# Antibody substitutions against an Agrococcus SRPBCC family protein

The surface this antibody Fv covers on its target, an SRPBCC family protein from Agrococcus, combines tryptophan-bearing helices, neighbouring strands and loops rich in acidic residues. Every structure and effect on binding described here is computed, and none is measured.

Target sequence: MTQRATVWLTDWQVGDTGLAAAPGIEVEWRLSAPDVWTARLFGDPRSIDFELDTEVDAVPGRAVIVTRGLVEDVECVRVTRSPDGAAVDGSATTERVRSTLEMLEGDVMGYLVRLRVDAMTPDVT

Starting design: VH: EVQLVQSGAEVKKPGASVKVSCKASGYQFLRYNIYWVRQAPGQGLEWIGEINVYFRMTNFNEKFKSRATLTVDTSTSTAYLELSSLRSEDTAVYYCARWDNDNYWGQGTLVTVSS VL: DIQMTQSPSSLSASVGDRVTITCKASQNIEDDLAWFQQKPGKAPKGLIYSADNLESGVPSRFSGSGSGTDFTLTISSLQPEDFATYYCQQYYEPPYTFGQGTKVEIK

Predicted starting complex, target first:
């Protein structure tokens, strides 16, 4: 049975790491559990399986899973902001894009990347 | 070196508001939550709430939700707690802390509420 | 709200003693528990996160154990600088509540 995972990436993570994701590209990413703040962006609970983990140094006790997979789909995520700049709960919308490197208009919060998972290995060191 | 430096002590009357600042340095401000804790004289620690800096979304202890506001200014790497409608029982030392596996705390800000 | 109950509320000990402080949660918090040390007039200092992981720079005489509802902080050989008040805190779900504190005093 083919396993799929939806991965959240913030726009700053993409900018800082230069990680490219586009359909047909194979990736090997360090992933961790999604946090509760990410879930609040979407109206009904969205099945977000992981967040990209860009921590440079290993952190004891943090569960990280090294995941190899094929990118099947990339969506950019935009939110509505209140006058004080806060993302409004449940306001996230998605739009399919060609890659995480596509030049996009507007206020992009991050990306949802769907992977067809080939391997998952816990990072215990 | 991670540092959180808070604004100085405040004396307020009941019904007033106070705004405490917490200037962060030594790390990427957007990557970590800031949470706020207070400690009344001779008492334990009480969590007030937290702000996710990147989303600028907040989460509060319900006790404070109607009176507390958490904000950030990313251009100065500064977090703020504003507490309104002050009462004498709000007299406490107010701390900011960076949310992480390793926790970093500001030095504290004494807020005294008296007539 | 998850209630955190520490035992004992205070204790007297001598340098070199083994000190054990317990913290009970009113519901399962998995291992989402931290321990803090606080000296008079100072901000709290983090010791342990995720129940049993030492924060950077914390002496190895400190250790934590437990999961679920019952947690323990142990100081294997008490030093003069360890006389302080110790707090547990759960961060399983908001509000992130603290225990009432345990004061460790010199005998």
């Amino acid at each position: 049975m083919t396993q799929r995972a939806t991965v959240w990436l913030t726009d700053w993570q993409v900018g800082d790491t230069g990680l490219a994701a586009a359909p047909g590209i194979e990736v090997e990413w360090r992933l961790s559990a999604p946090d509760v703040w990410t879930a609040r962006l979407f109206g009904d609970p969205r099945s977000i399986d992981f967040e990209l983990d860009t921590e440079v140094d290993a952190v004891p006790g943090r569960a990280v899973i090294v995941t190899r997979g094929l990118v099947e789909d990339v969506e950019c995520v935009r939110v509505t902001r209140s006058p004080d700049g806060a993302a409004v709960d449940g306001s996230a919308t998605t739009e399919r894009v060609r890659s995480t490197l596509e030049m996009l208009e507007g206020d992009v919060m991050g990306y949802l990347v769907r992977l067809r998972v080939d391997a998952m290995t816990p990072d215990v060191t | 070196e991670v540092q959180l430096v808070q604004s100085g002590a405040e004396v307020k009357k009941p019904g007033a508001s106070v705004k405490v600042s917490c200037k962060a340095s030594g790390y990427q401000f957007l990557r970590y939550n800031i949470y706020w804790v207070r400690q009344a004289p001779g008492q334990g620690l009480e969590w007030i709430g937290e702000i996710n800096v990147y989303f600028r979304m907040t989460n509060f202890n319900e006790k404070f939700k109607s009176r507390a506001t958490l904000t950030v200014d990313t251009s100065t790497s500064t977090a703020y707690l504003e507490l309104s409608s002050l009462r004498s029982e709000d007299t406490a030392v107010y701390y900011c802390a960076r949310w992480d596996n390793d926790n970093y705390w500001g030095q504290g800000t004494l807020v005294t509420v008296s007539s | 709200d998850i209630q955190m109950t520490q035992s004992p509320s205070s204790l007297s000990a001598s340098v070199g003693d083994r000190v054990t402080i317990t913290c009970k949660a009113s519901q399962n918090i998995e291992d989402d528990l931290a321990w803090f040390q606080q000296k008079p007039g100072k901000a709290p200092k983090g010791l342990i996160y995720s129940a049993d992981n030492l924060e950077s720079g914390v002496p190895s005489r400190f250790s934590g154990s437990g999961s679920g509802t019952d947690f323990t902080l142990t100081i294997s050989s008490l030093q003069p600088e360890d006389f302080a008040t110790y707090y547990c805190q759960q961060y399983y779900e908001p509000p992130y509540t603290f225990g009432q504190g345990t004061k460790v005093e010199i005998k």

Binder residues carry HC (heavy chain) or LC (light chain), and unprefixed residues belong to the target. Numbering runs sequentially along each chain. Each variant is built on and compared with the current lead, initially the starting design.

## 1. HC p.Glu50Gln and LC p.Asn53Leu

Would these substitutions make the binder better? Probably not; predicted binding is far worse.

In the current lead, HC Glu50 rests against Trp37, while LC Asn53 only grazes Pro60 and Gly61. The variant removes a charge from the first and makes the second hydrophobic. It yields no reliable pose, so contacts cannot show which change does the damage.

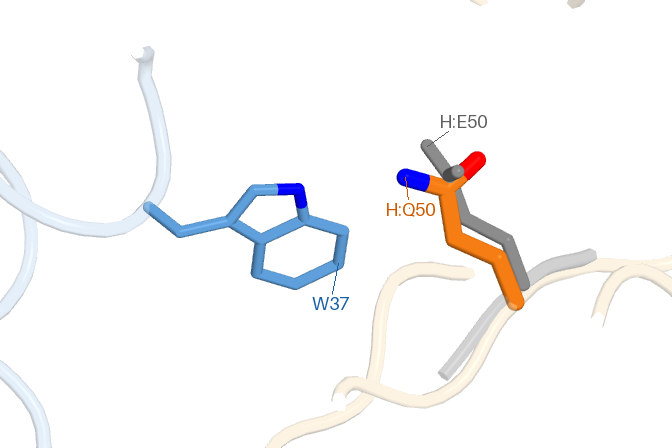
HC p.Glu50Gln beside Trp37, overlaid on the earlier pose, with the old side chain gray, the new one orange and the target blue. Throughout, dashed lines are the polar contacts of just the one model drawn; some don't hold up in repeat predictions, and the text doesn't count them.

## 2. HC p.Phe55Asn and HC p.Met57Leu

Does this pair help the binder stick to the target? No, it is predicted to make binding far worse.

In CDR-H2, HC Phe55 nestles among Trp8, Trp37, Leu41 and Met109, and HC Met57 lies against Trp37, Arg40, Leu41, Ala87 and Asp89. The variant cannot be placed with confidence. Small, polar asparagine plausibly suits this greasy patch poorly, though branched leucine may also fit less well than flexible methionine.

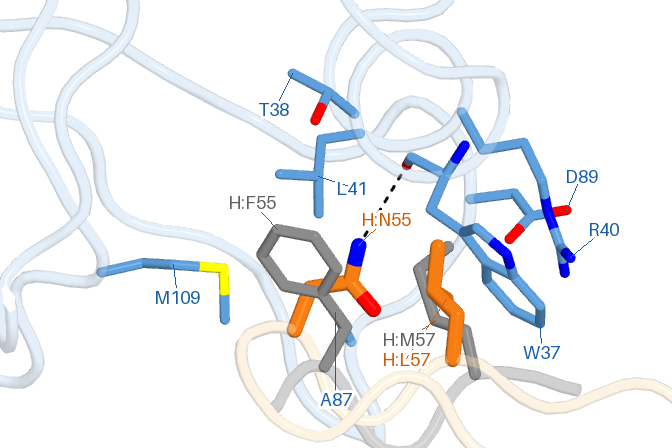
HC p.Phe55Asn and HC p.Met57Leu with nearby residues including Trp37, Arg40, Leu41 and Met109.

## 3. HC p.Asn52His and HC p.Arg56Gly

True or false: this variant and the current lead bind about equally? False; the variant is expected to bind far worse.

HC Asn52 touches Trp37, and HC Arg56 lies along Gly85 and Ala86. With both replaced, no dependable pose emerges, and this pair alone cannot separate their effects.

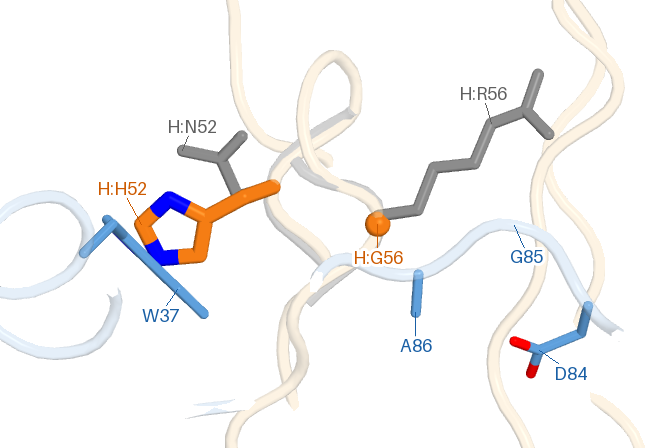
HC p.Asn52His and HC p.Arg56Gly, overlaid on the earlier pose, with Trp37, Asp84, Gly85 and Ala86.

## 4. HC p.Arg56Gly

If we swap in this substitution alone, does the binder hold on any differently? Yes, its predicted hold is far weaker.

The contact with Gly85 and Ala86 disappears, and the binder adopts a different pose. Glycine removes the side chain and loosens the backbone, either of which could unsettle CDR-H2. This substitution could be enough to explain variant 3.

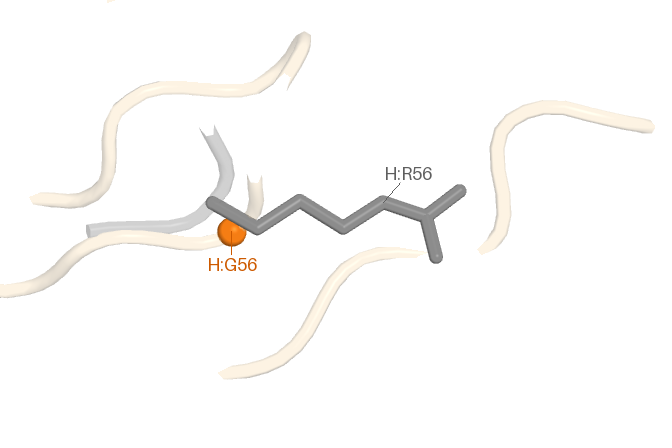
HC p.Arg56Gly, with the old binder overlaid on the new pose and no target residue near enough to draw.

## 5. HC p.Tyr54Lys and HC p.Phe55Met

Would these replacements improve the binder? Probably not; it looks worse in the prediction.

HC Tyr54 covers Thr10, Trp12 and Met109 and hydrogen-bonds to the Met109 backbone. Lysine keeps only Thr10 and adds a salt bridge to Glu51. HC Met55 reaches Thr38 but gives up Trp37 and the backbone bond to Ala87. The pose shifts, suggesting that flexible chains seat this loop less well than aromatic rings.

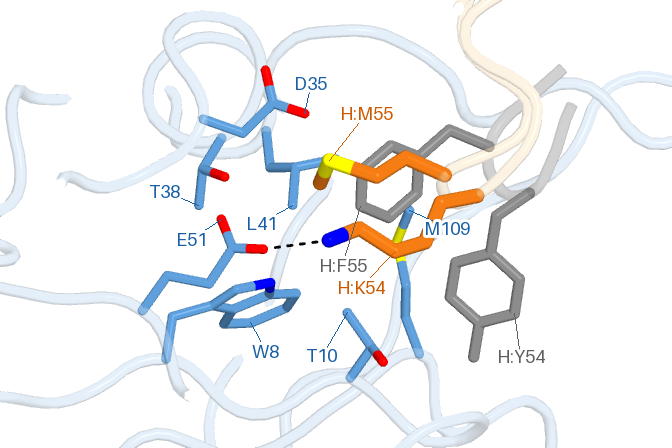
HC p.Tyr54Lys and HC p.Phe55Met with residues including Trp8, Thr10, Glu51 and Met109.

## 6. HC p.Gln28Arg and HC p.Arg31Lys

In a panel of designs, would this one stick better than the current lead? Yes, predicted binding improves.

In CDR-H1, HC Gln28 has no stable contact, whereas arginine lies against Trp12, forms a salt bridge with Asp16 and hydrogen-bonds to Asp57 through its backbone. HC Lys31 keeps the Trp12 contact, trades a salt bridge with Glu55 for one with Asp53, and bonds to the Asp57 backbone, though it sits near positive Arg62. HC Asp100 also gains a salt bridge to Arg62.

Added positive charge plausibly suits this acidic region. Both substitutions enter the current lead.

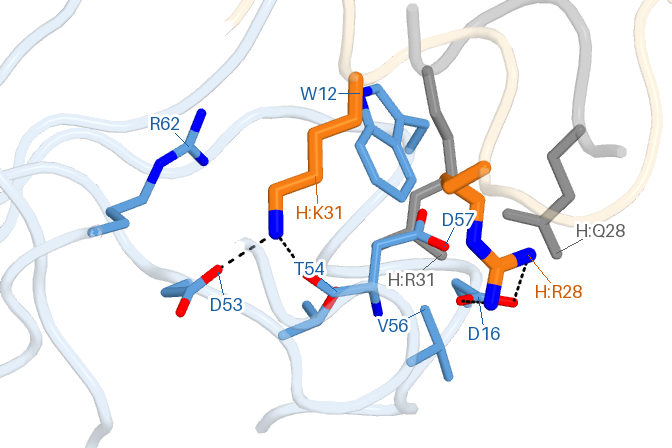
HC p.Gln28Arg and HC p.Arg31Lys with residues including Trp12, Asp16, Asp53 and Asp57.

## 7. HC p.Arg28Ile and HC p.Asn59Tyr

This variant binds about as well as the current lead: true or false? False; its computed binding is far worse.

HC Ile28 still touches Trp12 but loses the links to Asp16 and Asp57. HC Tyr59 spreads over Val36, Trp37 and Arg40, without asparagine's hydrogen bond to Arg40. HC Lys31 also parts from Asp53. Nonpolar contact seems a poor exchange for these polar links.

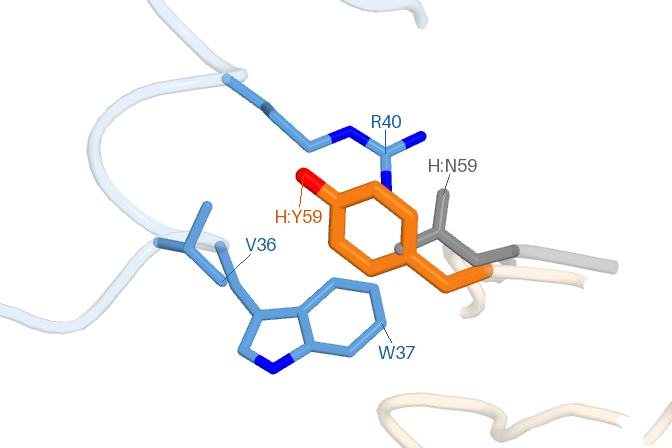
HC p.Asn59Tyr with Val36, Trp37 and Arg40.

## 8. HC p.Arg28Lys and HC p.Asp100Tyr

Does swapping in this pair change the binder's hold? Yes, it is predicted to weaken.

HC Lys28 preserves the Trp12 and Asp16 contacts but not the backbone bond to Asp57. In CDR-H3, HC Tyr100 touches Val59 but forfeits the salt bridge to Arg62, while HC Lys31 switches its salt bridge from Asp53 to Asp57. Either substitution could be responsible.

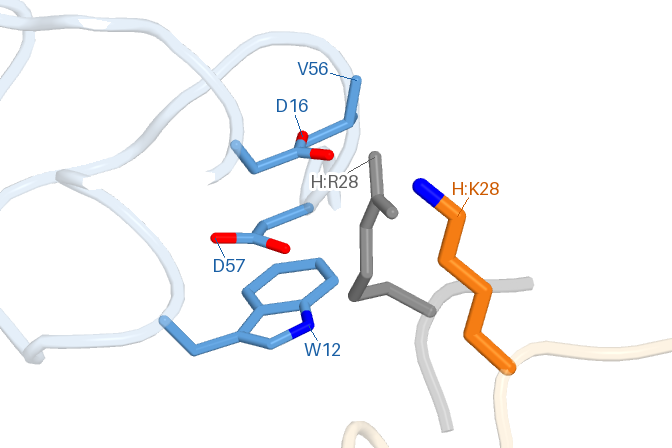
HC p.Arg28Lys with Trp12, Asp16, Val56 and Asp57.

## 9. HC p.Asn52His

Would this substitution alone make the binder better? Probably, yes; modelled binding improves.

Like asparagine, histidine touches Trp37, and its ring may fit the indole better, although the contacts do not clearly explain the gain. Elsewhere, HC Lys31 bonds to the Val56 backbone and moves clear of Arg62, while HC Tyr54 loses a bond to the Asp11 backbone.

HC His52 joins the current lead. Its pairing with glycine in variant 3 probably hid a useful change.

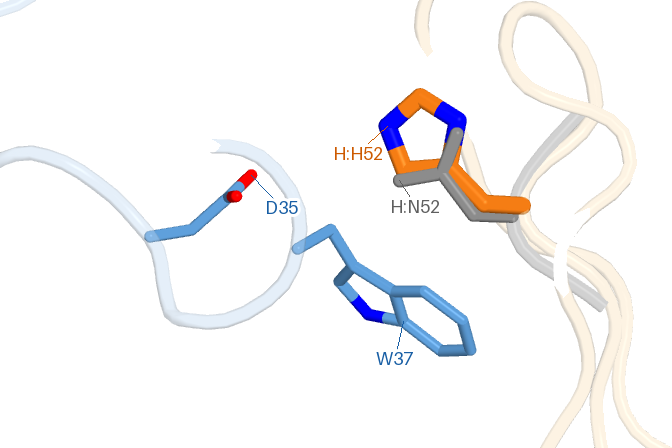
HC p.Asn52His with Asp35 and Trp37.

## 10. HC p.Phe55Tyr and LC p.Tyr96Arg

Do these substitutions make the binder stick more firmly? Yes, binding is expected to improve.

HC Tyr55 retains phenylalanine's contacts and adds hydrogen bonds to Trp8 and Thr38, so its hydroxyl apparently finds polar partners within a hydrophobic patch. HC His52 also gains a bond to Asp35. LC position 96 makes no lasting target contact before or after, but an indirect contribution remains possible. Both substitutions are carried forward.

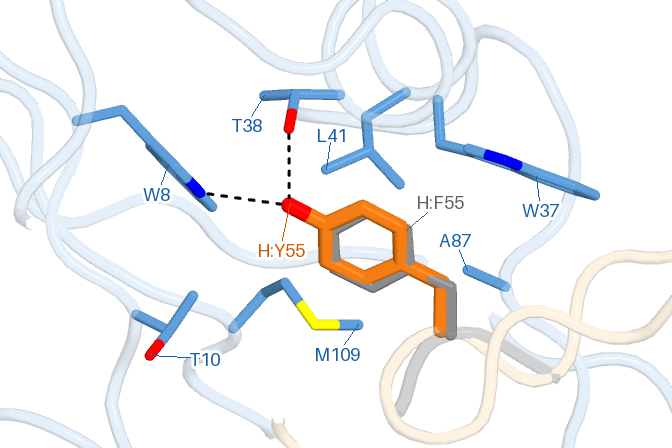
HC p.Phe55Tyr with residues including Trp8, Trp37, Thr38, Leu41 and Met109.

## 11. HC p.Thr58Tyr and HC p.Asn59Tyr

True or false: these tyrosines leave binding about the same? False; it is predicted to be worse.

HC Tyr58 keeps threonine's backbone bond to Arg40 and adds a hydrogen bond to Asp84. HC Tyr59 again exchanges the Arg40 hydrogen bond for broader packing. HC His52 loses Asp35 and HC Arg28 loses Trp12, hinting that the added bulk disturbs the wider fit.

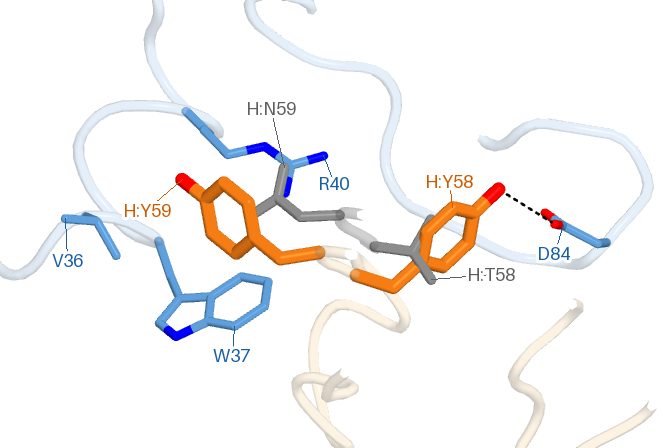
HC p.Thr58Tyr and HC p.Asn59Tyr with Val36, Trp37, Arg40 and Asp84.

## 12. HC p.Tyr32His and HC p.Tyr54Phe

If we swap these in, does the binder hold on differently? Not really; predicted binding is about the same.

HC His32 maintains the bond to the Asp57 backbone but no longer leans on Asp57 and Val59. HC Phe54 still covers Thr10, Trp12 and Met109 without bonding to the Met109 backbone, suggesting that the ring matters more than its hydroxyl. The current lead keeps both tyrosines.

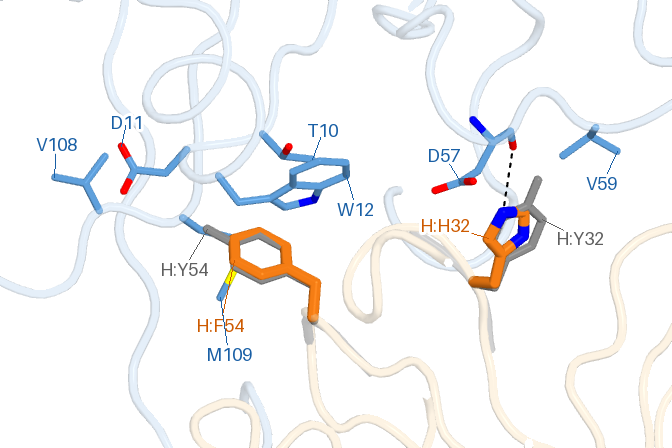
HC p.Tyr32His and HC p.Tyr54Phe with residues including Thr10, Trp12, Asp57, Val59 and Met109.

## 13. HC p.Leu30Tyr and HC p.Lys31Tyr

Would this pair make a better binder? Probably not; the prediction is far worse.

HC Tyr30 touches Trp12, as leucine does. HC Tyr31 meets Trp12 and Thr54 but loses lysine's salt bridge to Asp53 and its bonds to the Thr54, Val56 and Asp57 backbones. HC Arg28 and HC Tyr32 also lose their bonds to Asp57. This loop probably prefers a positive group that donates several hydrogen bonds, though position 30 may share the blame.

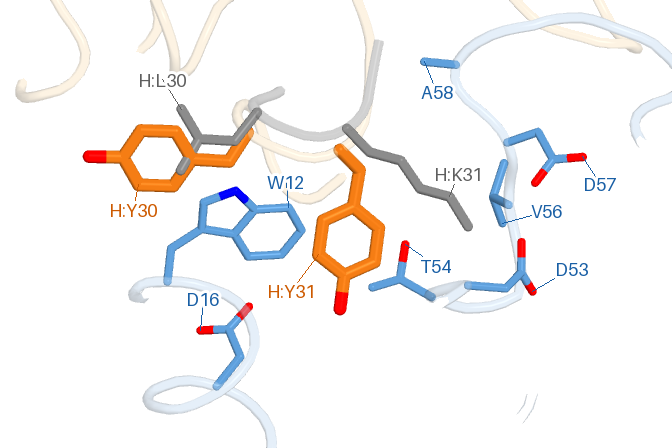
HC p.Leu30Tyr and HC p.Lys31Tyr with residues including Trp12, Asp53, Thr54, Val56 and Asp57.

## 14. HC p.Thr58Tyr and HC p.Asn101Asp

Among these designs, does this one stick better than the current lead? No, computed binding is worse.

HC Tyr58 keeps only the backbone bond to Arg40. HC Asp101 stays against Val59 but loses the bond to the Pro60 backbone, plausibly because a carboxylate cannot donate to a carbonyl as asparagine can. HC Lys31 also loses Asp53. Neither substitution is tested alone.

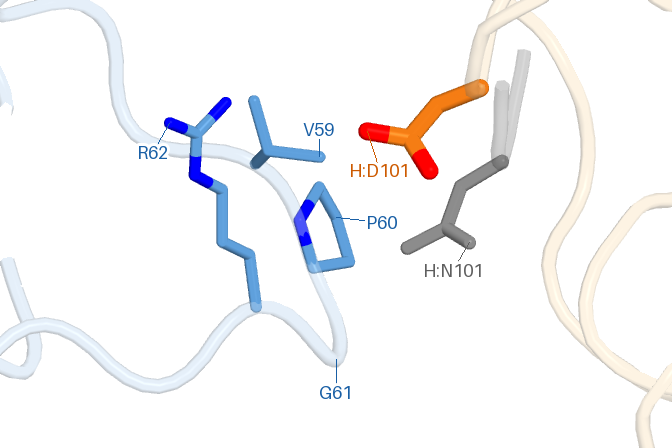
HC p.Asn101Asp with Val59, Pro60, Gly61 and Arg62.

## 15. HC p.Tyr27Leu and HC p.Asn59Glu

This variant and the current lead bind about equally: true or false? False; the variant is modelled as the weaker binder.

HC Tyr27 only brushes Asp57, and leucine makes no consistent contact. HC Glu59 keeps Trp37 and turns the Arg40 hydrogen bond into a salt bridge. However, HC Lys31 loses its bonds to Thr54 and Val56. HC Tyr27 may help shape CDR-H1, or glutamate may fit poorly despite its charge.

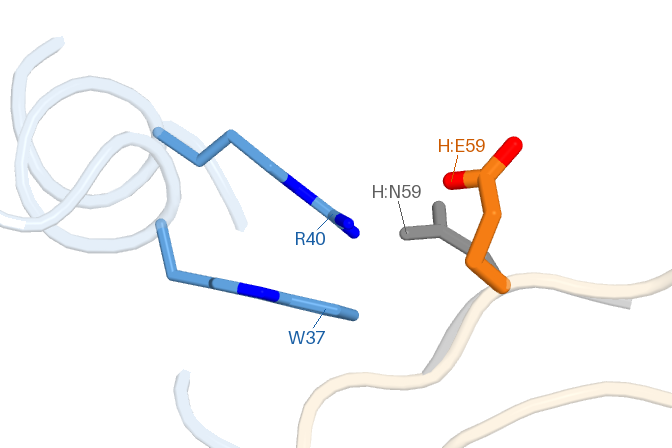
HC p.Asn59Glu with Trp37 and Arg40.

## 16. HC p.Lys31Arg

Does restoring arginine alter the binder's hold? Not really; it is predicted to stay about the same.

HC Arg31 keeps the Trp12 contact and Asp53 salt bridge and touches Glu55, but it loses lysine's bonds to the target backbone and approaches Arg62. The shared positive charge seems to matter more than those bonds. Lysine stays in the current lead.

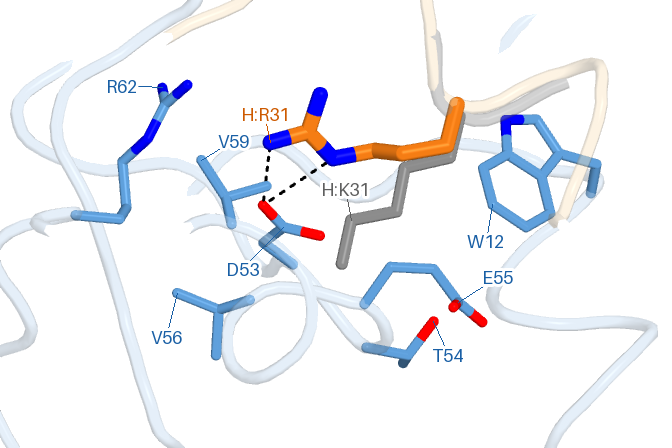
HC p.Lys31Arg with residues including Trp12, Asp53, Glu55 and Arg62.

## 17. HC p.Tyr55Leu

Would leucine here make the binder better? Probably not; predicted binding is worse.

HC Leu55 retains Trp37, Leu41, Met109 and the backbone bond to Ala87, but loses both packing and hydrogen bonds with Trp8 and Thr38. Hydrophobicity alone appears insufficient without the ring's reach, so tyrosine stays.

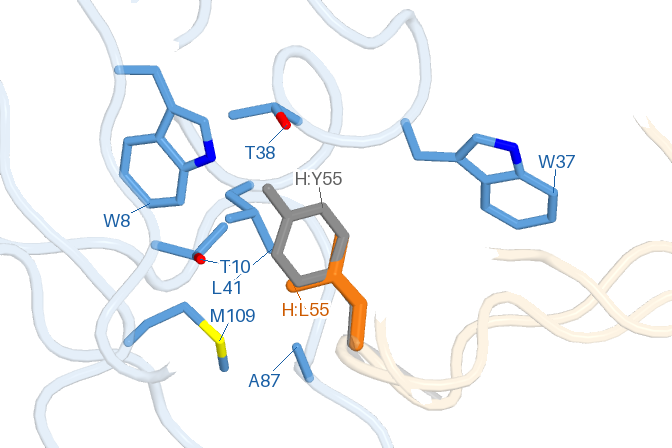
HC p.Tyr55Leu with residues including Trp8, Trp37, Thr38, Leu41 and Met109.

## What this target wants from a binder

Variant 10 is the best design overall, with a confidently modelled interface and far better predicted binding than the start. It carries HC p.Gln28Arg, HC p.Arg31Lys, HC p.Asn52His, HC p.Phe55Tyr and LC p.Tyr96Arg.

Final design: VH: EVQLVQSGAEVKKPGASVKVSCKASGYRFLKYNIYWVRQAPGQGLEWIGEIHVYYRMTNFNEKFKSRATLTVDTSTSTAYLELSSLRSEDTAVYYCARWDNDNYWGQGTLVTVSS VL: DIQMTQSPSSLSASVGDRVTITCKASQNIEDDLAWFQQKPGKAPKGLIYSADNLESGVPSRFSGSGSGTDFTLTISSLQPEDFATYYCQQYYEPPRTFGQGTKVEIK

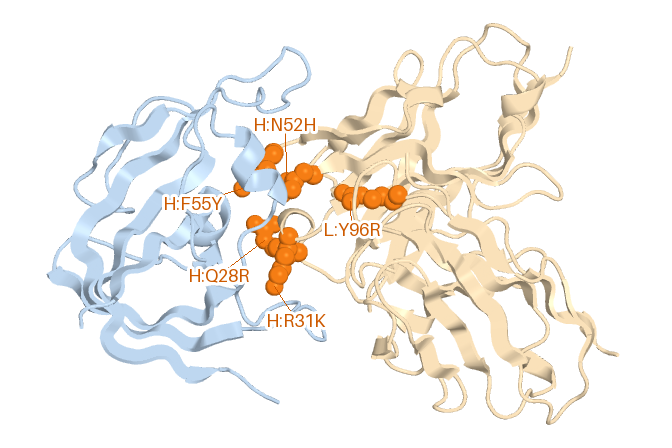
The whole final complex, with the target pale blue, the binder pale orange and side chains that differ from the start as orange spheres.

The predictions favor an interface carried by the heavy chain. In CDR-H1, they favor HC Arg28 beside Trp12 and Asp16, and lysine or arginine at HC position 31 facing Asp53. In CDR-H2, they favor HC His52 against Trp37, an aromatic ring at HC position 54, HC Tyr55 reaching Trp8 and Thr38, and HC Arg56 along Gly85 and Ala86.

On evidence from paired substitutions only, they also favor keeping HC Glu50, HC Met57 and HC Asn59 around Trp37, HC Asp100 opposite Arg62, and HC Asn101 beside Pro60.

They disfavor glycine at HC position 56 and nonaromatic residues at HC position 55. Variants that remove the positive charge at HC position 28 or 31, or put tyrosine at HC position 58 or 59, also fare worse, though always alongside another substitution.